The target is a sugar-non-specific nuclease inhibitor NuiA-like protein from Cyanobacteriota.

Target sequence: MELQPEHYELAIALSAIEGAMAGLWYPSESDALVSLVIYADPLPDTEALAHKLGAGEEHLEIRPAETFFRPVLNNPYWASEQGGHLAQKFANLRDVLETHLEDIHSIRVGVVNVTVYLLGRHSSGCFLGACTHVVET

Starting minibinder sequence: SLEEKEEALAELARDLLEALEIEDEEEQEREIKRIAEEHGFDFDKLVRAIIIELDGMLYIILIIDEDGERYFLTYNVEEGSYVFFNEDEYNN

Co-folded model of the target and the binder:
């Protein structure tokens, strides 16, 4: 059996990212689970991916990856035992994503019911990362 | 051992193809569980099943947690071939 090296590293990256987000939820009005997403399309950059994800008439915005993490990492409640040490879990997720991915960005689609992606490019050419949902009123 | 069952895991991956294309996550999970149980595979050990196209080839990736060890099966749908490995083999 032969497996190209990039497919091997892709499976390892997927496992690491899945492990870092297992059972994780994103604090908002909805507290939605964080789930793994993969896009293997041969797209040149984040802007092309974002336009694909936001295809149609929904609002689309690309933000720095930091903006995804800031509400959790910068709120002392989430660092506390009462907050379940969620900030530590998100810091670990960030570190795992940065280990395996480059050019990580947040992509937001929609208004009020917003789909939030956090995606970077893997050496295999895939975009990998996280997806969650927030309610913004 | 899980290594001795790698061919059976490849057959499971193959039979998951249609289920992995289900868009509704709850329905997808129910179908994956049903199929895993038909194969005699403990669904609780399946961390993730993913369908993905890479370099024009369609793959199914199974991520399995067995007794604290992480295992991977990568099934090439079009060729019917697979690679099975664990985390220790990759890191060493």
């Amino acid at each position: 059996m032969e497996l190209q090296p990039e497919h091997y590293e892709l499976a390892i990256a997927l496992s690491a990212i899945e492990g870092a987000m297992a059972g994780l939820w994103y604090p908002s009005e909805s507290d939605a689970l964080v789930s793994l997403v993969i896009y293997a399309d041969p797209l040149p950059d984040t802007e092309a991916l974002a336009h694909k994800l936001g295809a149609g008439e929904e609002h689309l915005e690309i933000r720095p990856a930091e903006t995804f993490f800031r509400p959790v990492l910068n709120n002392p409640y989430w660092a506390s035992e009462q907050g379940g040490h969620l900030a530590q879990k998100f810091a670990n997720l960030r570190d795992v994503l940065e280990t395996h991915l480059e050019d990580i960005h947040s992509i937001r689609v929609g208004v009020v019911n917003v789909t939030v992606y956090l995606l970077g490019r893997h050496s295999s050419g895939c975009f990998l990362g996280a997806c969650t949902h927030v309610v913004e009123t | 051992s899980l290594e001795e069952k790698e061919e059976a895991l490849a057959e499971l991956a193959r039979d998951l193809l249609e289920a992995l294309e289900i868009e509704d996550e709850e329905e997808q999970e129910r179908e994956i569980k049903r199929i895993a149980e038909e194969h005699g595979f403990d669904f609780d050990k399946l961390v993730r099943a993913i369908i993905i196209e890479l370099d024009g080839m369609l793959y199914i990736i199974l991520i399995i947690d067995e007794d604290g060890e992480r295992y991977f099966l990568t099934y090439n749908v079009e060729e019917g071939s697979y690679v099975f490995f664990n985390e220790d083999e990759y890191n060493n």

All structures and binding effects described here were computed, and none were measured.

The first variant carried E53V, in the binder's first strand, where Glu53 only grazed the target's Ala40. Placed in the starting design, the edit seemed unfavorable to predicted binding. The variant could not be positioned reliably on the target, and so marginal a contact did not explain the loss. The starting design remained the baseline.

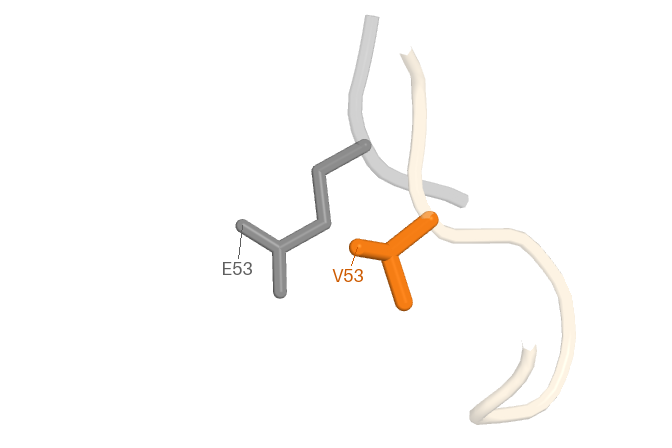
Close-up of E53V, with no target residue near enough to draw; in these close-ups the old side chain is gray, the new one orange and target residues blue. These views use one predicted model apiece and draw its polar contacts as dashes; the text counts only contacts that most of the models share.

I63V shortened a second-strand side chain that lay against Leu14 and Ser15 in the target's helix. Upon this edit, the modelled complex formed far less readily, and the baseline stood. No dependable binding geometry emerged. Valine is one carbon smaller than isoleucine, and this particular interface may have had little nonpolar contact to spare.

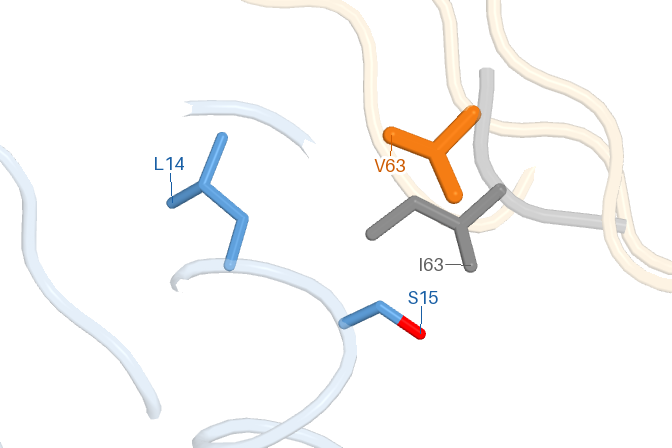
I63V beside the target's Leu14 and Ser15.

D55N and R70L came together. The binder's loop residue Asp55 brushed the target's His7, while Arg70, in the third strand, hydrogen-bonded to the target's Ser15. If both were introduced, binding was predicted to weaken greatly, so neither was kept. The variant's placement was uncertain. Leucine's side chain cannot form a hydrogen bond, which was a plausible cost, but the two edits were not separated.

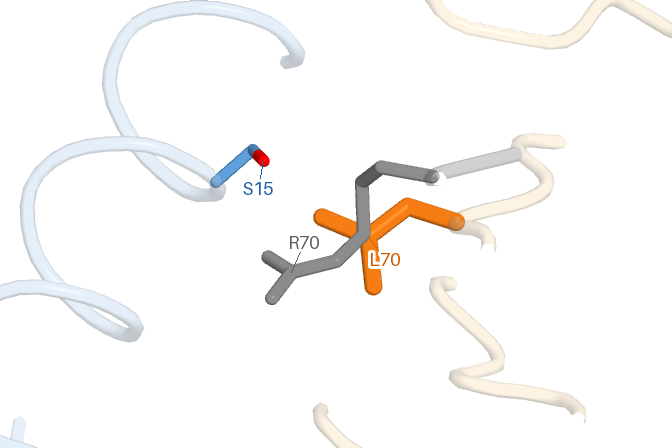
R70L with the target's Ser15.

I50R replaced a first-strand isoleucine that rested on the target's Leu14 and Ile38. The models suggested it might render the binder far less potent than the baseline, and it was dropped. They gave no trustworthy arrangement of the complex. A long, charged side chain was probably a poor fit between these hydrophobic residues, where it would lose water without gaining a counter-charge.

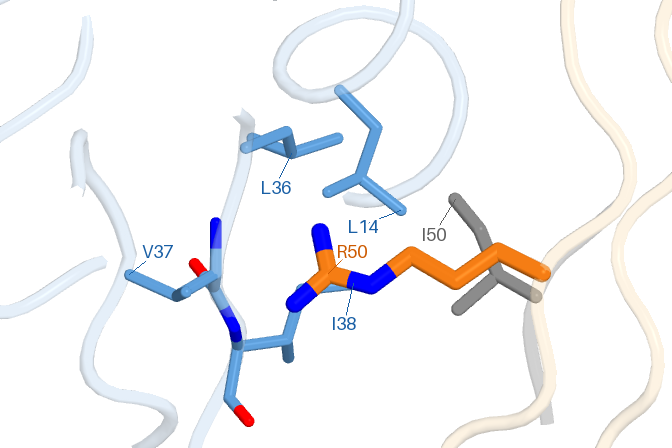
I50R laid onto the earlier design's pose, with the target's Leu14, Leu36, Val37 and Ile38.

The next variant paired V47K with Y90I. The binder's Val47, in the first strand, leaned on the target's Glu18, and its loop residue Tyr90 covered the target's Tyr8 and Ile12. Seemingly, the variant's predicted affinity was lower than that of the baseline, which stayed in place. The complex was too uncertain to read contacts from. Losing the broad aromatic ring may have mattered, although either edit could have contributed.

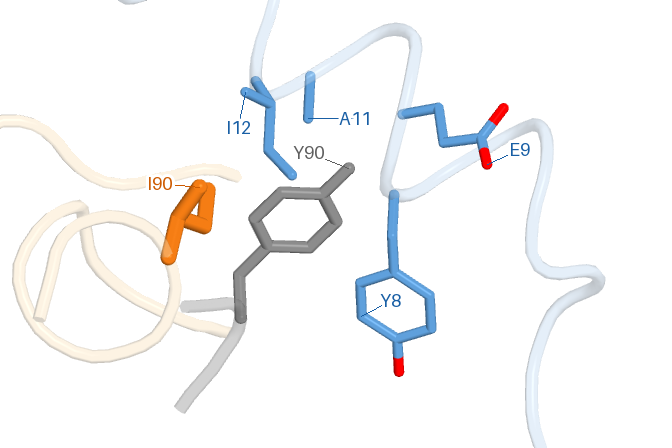
Y90I near the target's Tyr8, Glu9, Ala11 and Ile12.

R48V changed a first-strand arginine that formed a salt bridge with the target's Glu18, lay against its Leu36 and hydrogen-bonded to that leucine's backbone. In the models, the edit seemed highly favorable to binding, and the variant became the baseline. Val48 sat against the target's Glu18, and the binder's Arg70 took over the salt bridge, while its Ile50 lost contact with the target's Leu14. Valine suits a strand well, and removing one arginine may have let the other pair with the glutamate while still holding the target's Ser15.

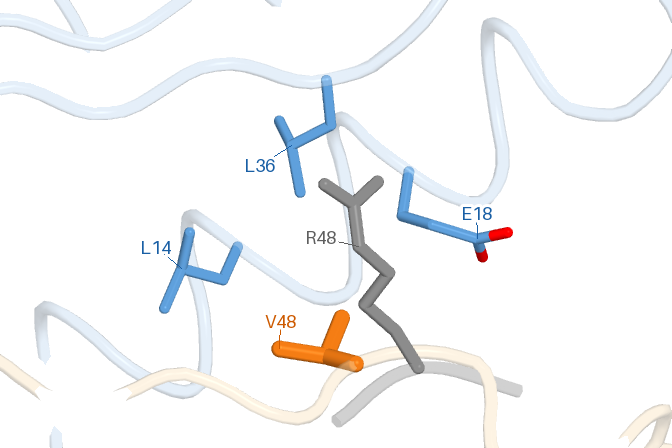
R48V with the target's Leu14, Glu18 and Leu36.

V47K was then tried alone, with the binder's Val47 still resting on the target's Glu18. Upon the edit, the complex was computed to form about as readily, and the baseline was unchanged. Lys47 lay against the same glutamate without making a salt bridge, and the binder's Asp55 came near the like-charged Glu6 of the target. The lysine's hydrocarbon stem probably just stood in for valine.

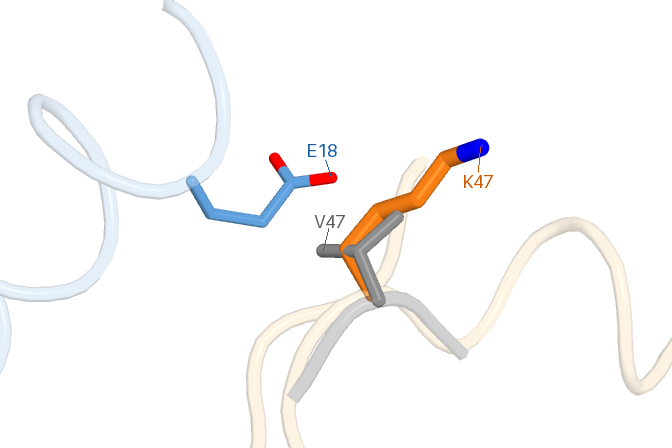
V47K next to the target's Glu18.

E87I and E89L replaced two glutamates in a binder loop, neither in steady contact with the target. If the pair was introduced, binding was expected to weaken, and it was not carried forward. Ile87 reached the target's Ser15, Leu89 found no lasting partner, and the binder shifted. Its Phe85 gained the target's Pro5 and Ala11, but its Leu54 and Ile61 left the target's Leu10, and its Phe72 left the target's Ile12. The new contacts apparently did not repay those given up.

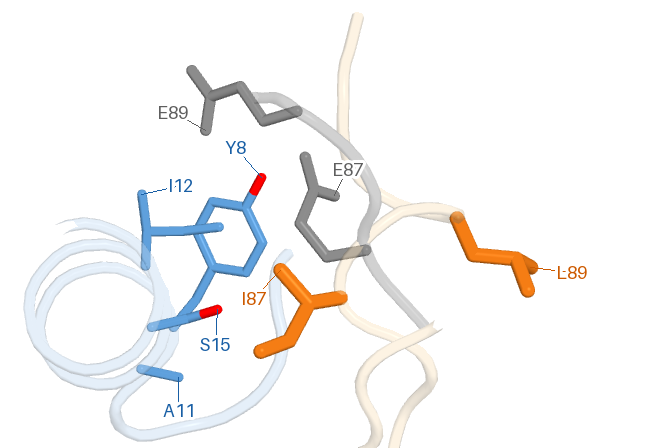
E87I and E89L, with the target's Tyr8, Ala11, Ile12 and Ser15.

R70Y was combined with F85Y. The binder's Arg70 now hydrogen-bonded to both the side chain and backbone of the target's Ser15 and paired with its Glu18; Phe85, in the binder's fourth strand, met the target's Tyr8. By prediction, these edits could render the binder much less potent, and both were discarded. No reliable complex was obtained. Tyrosine cannot supply arginine's charge, a likely problem, though the added hydroxyl at position 85 could also have been responsible.

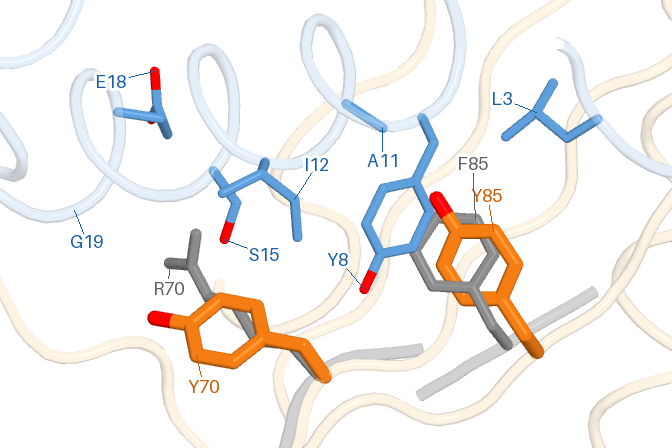
R70Y and F85Y among the target's Leu3, Tyr8, Ala11, Ile12, Ser15, Glu18 and Gly19.

I63V was repeated on the baseline containing R48V, where the binder's Ile63 still touched the target's Leu14 and Ser15. Seemingly, the computed affinity was about the same, so isoleucine stayed. Val63 kept only the serine contact, but the binder's Val48 and Ile50 closed onto the target's Leu14. The binder's Ile61 gained the target's Ala11, and its Leu54 lost the target's Leu10. Compensation by neighbors, including the new Val48, might explain why an edit so costly in the starting design was tolerated here.

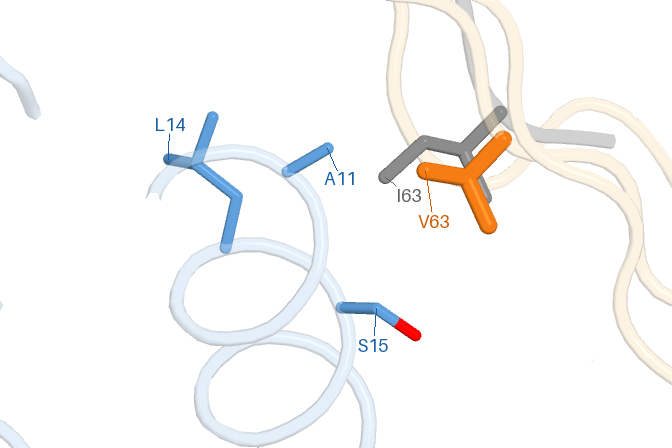
I63V with the target's Ala11, Leu14 and Ser15.

I52W enlarged a first-strand residue that nestled against the target's Ile38 and Ala40. Placed in the baseline, it seemed strongly unfavorable to predicted binding and was not retained. Trp52 lay against the target's His7, Leu10 and Ser124 instead. The binder's Val48 and Ile50 gained the target's Leu14, but Val48 lost the target's Glu18, and the binder's Leu54 lost the target's Leu10. The indole was probably too large for the isoleucine's place and intruded on that of Leu54.

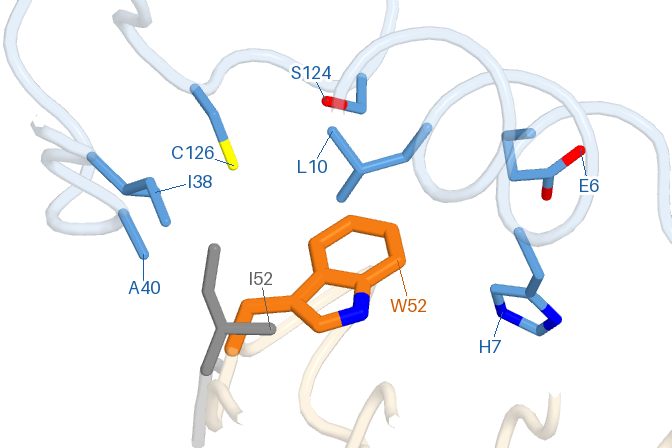
I52W amid the target's Glu6, His7, Leu10, Ile38, Ala40, Ser124 and Cys126.

E53Q and L54Y altered adjacent residues of the binder's first strand. Glu53 skimmed the target's Ala40, and Leu54 sat on the target's His7 and Leu10. Upon these edits, the modelled complex formed much less readily, leaving the baseline as it was. Gln53 kept the faint alanine contact, whereas Tyr54 traded the leucine's partners for the target's Glu6 and Ser124. That move from snug packing to polar surface was a likely cause, but an effect of the lost charge at position 53 could not be excluded.

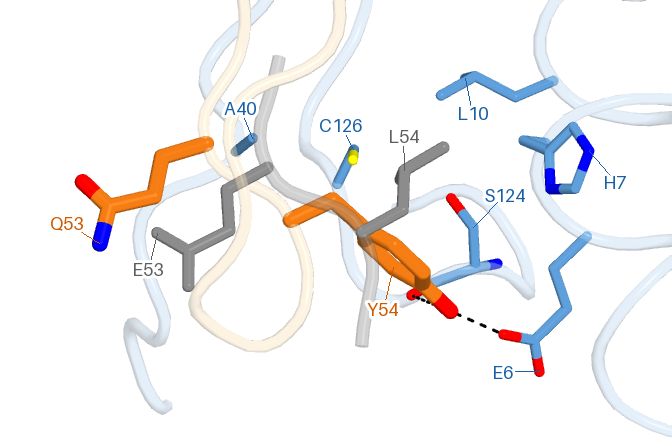
E53Q and L54Y, with the target's Glu6, His7, Leu10, Ala40, Ser124 and Cys126.

T74I and Y82H were made together. Thr74, in the binder's third strand, lightly touched the target's His7 and Ala11, and Tyr82, in the fourth, had no steady partner. If both were introduced, binding was predicted to improve, and this variant became the baseline. Ile74 met the target's Leu3, and His82 grazed its Met1. The binder's Asn76 and Val83 also settled against that methionine, although its Ile61 lost the target's Leu10. Engaging the target's hydrophobic N-terminal segment probably helped, but neither edit could be credited alone.

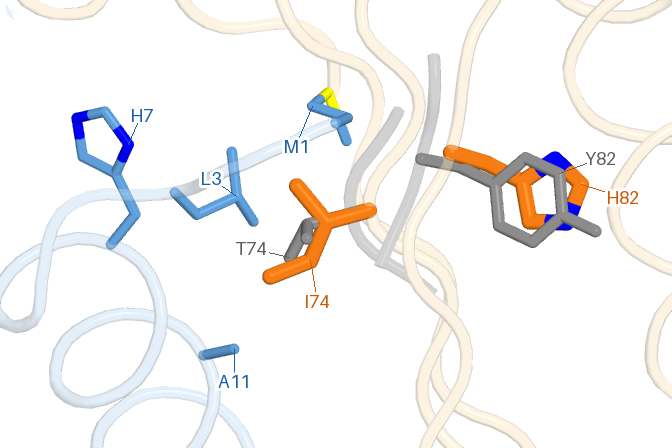
T74I and Y82H near the target's Met1, Leu3, His7 and Ala11.

I63V was applied to this baseline too, again trimming the side chain over the target's Leu14 and Ser15. The models indicated that it might leave the binder about equally potent, and it was not adopted. Val63 touched only the serine, while the binder's Val48 reached the target's Leu14 and its Ile61 gained the target's Leu10 and Ala11. Once more, neighbors appeared to make up for the missing carbon.

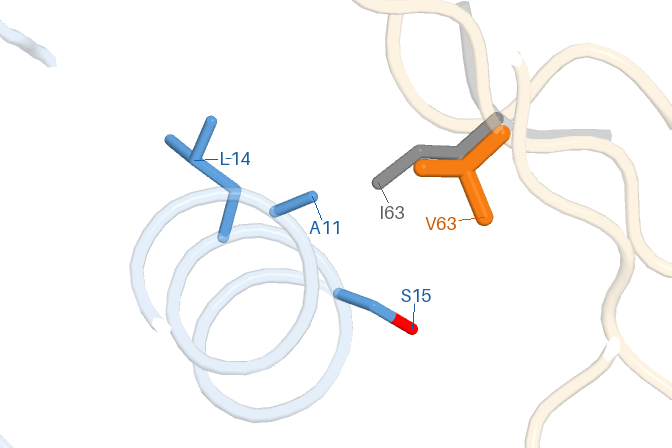
I63V alongside the target's Ala11, Leu14 and Ser15.

A8N changed an alanine in the binder's first helix that had no lasting contact with the target. Seemingly, the variant's predicted affinity matched that of the baseline, which was kept. Asn8 made no steady contact either, so the position was probably too remote to matter.

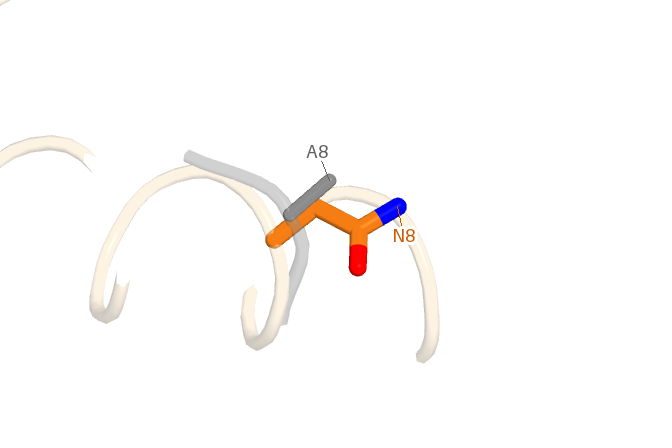
A8N, with no target residue close enough to be shown.

F72I removed a third-strand ring that spanned the target's Ala11, Ile12 and Ser15. The edit seemed inconsequential for computed binding, and phenylalanine stayed. Ile72 reached only the alanine, but the binder's Ile74 joined it there, and its Glu87 hydrogen-bonded to the target's Ser15. Those additions may have offset the smaller side chain.

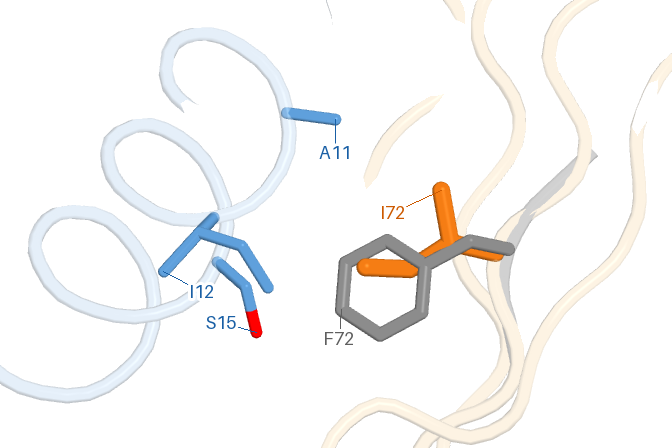
F72I with the target's Ala11, Ile12 and Ser15.

V47K and E53V were next combined, replacing the binder's valine on the target's Glu18 and its glutamate at the edge of the target's Ala40. Upon these edits, the complex was predicted to form less readily, so the baseline held. Lys47 stayed on Glu18, while Val53 had no steady contact. The binder's Ile61 gained the target's Leu10, but its Ile52 lost the target's Ile38. On earlier baselines, V47K alone had been neutral and E53V alone unfavorable, pointing to E53V, perhaps through an effect on neighboring Ile52.

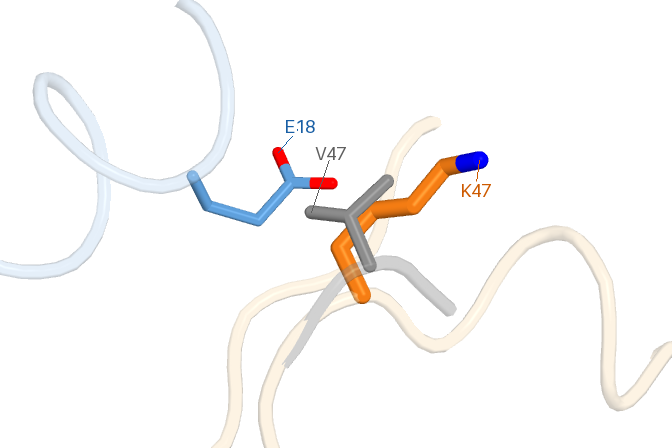
V47K beside the target's Glu18.

A10G came with F72A. Ala10, in the binder's first helix, had no steady target contact, and Phe72 covered the target's Ala11, Ile12 and Ser15. If both were introduced, binding was expected to stay about the same, and neither was carried forward. Gly10 made no lasting contact, and Ala72 only brushed the target's Ala11. Meanwhile, the binder's Ile74 gained that alanine, its Phe85 the target's Ile12, and its Ile61 the target's Leu10. As with F72I, surrounding residues apparently covered for the ring.

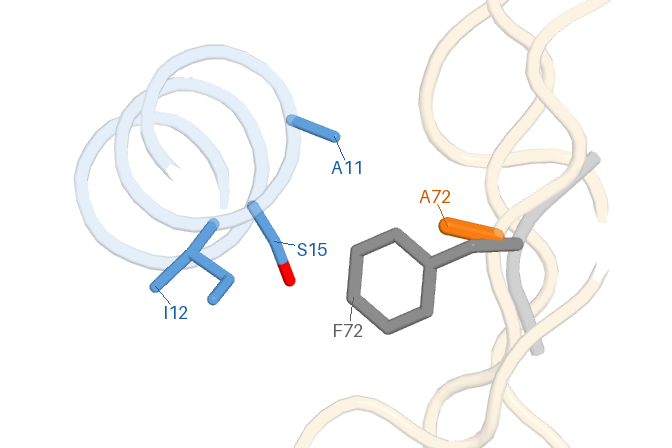
F72A with the target's Ala11, Ile12 and Ser15.

The best design overall carried R48V, T74I and Y82H. It was predicted to bind far better than the starting design, and its interface was modelled with confidence.

Final sequence: SLEEKEEALAELARDLLEALEIEDEEEQEREIKRIAEEHGFDFDKLVVAIIIELDGMLYIILIIDEDGERYFLIYNVEEGSHVFFNEDEYNN

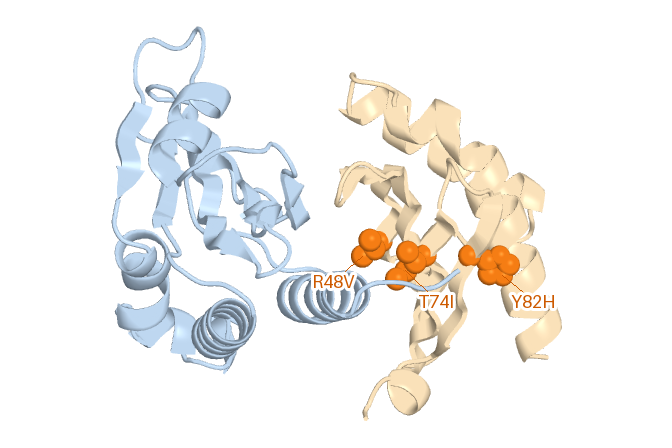
The whole final complex, with the target pale blue, the binder pale orange and side chains that differ from the start as orange spheres.

For this target, the predictions favored a largely hydrophobic sheet laid across the helix running from its His7 to Gly19. The binder's first strand called for aliphatic side chains of moderate size: Ile50 against the target's Leu14 and Ile38, Ile52 against its Ile38, Ala40 and Cys126, and Leu54 against its His7 and Leu10. Near the target's Glu18, the preferred arrangement was a compact valine at binder position 48 and an arginine at 70, bridging that glutamate and hydrogen-bonding to the target's Ser15. At the other end, the binder's Ile74, Asn76 and Val83 engaged the target's Met1 and Leu3. The binder's aromatic Phe85 and Tyr90 lay on the target's Tyr8, with Tyr90 also covering Ile12, though neither was edited alone.

Binder positions 47 and 72 tolerated substitution, as did 63 once Val48 was present. The predictions disfavored arginine at 50, tryptophan at 52 and valine at 53. They also went against paired edits that removed Arg70, put tyrosine at 54, replaced Tyr90, or made the loop glutamates at 87 and 89 hydrophobic.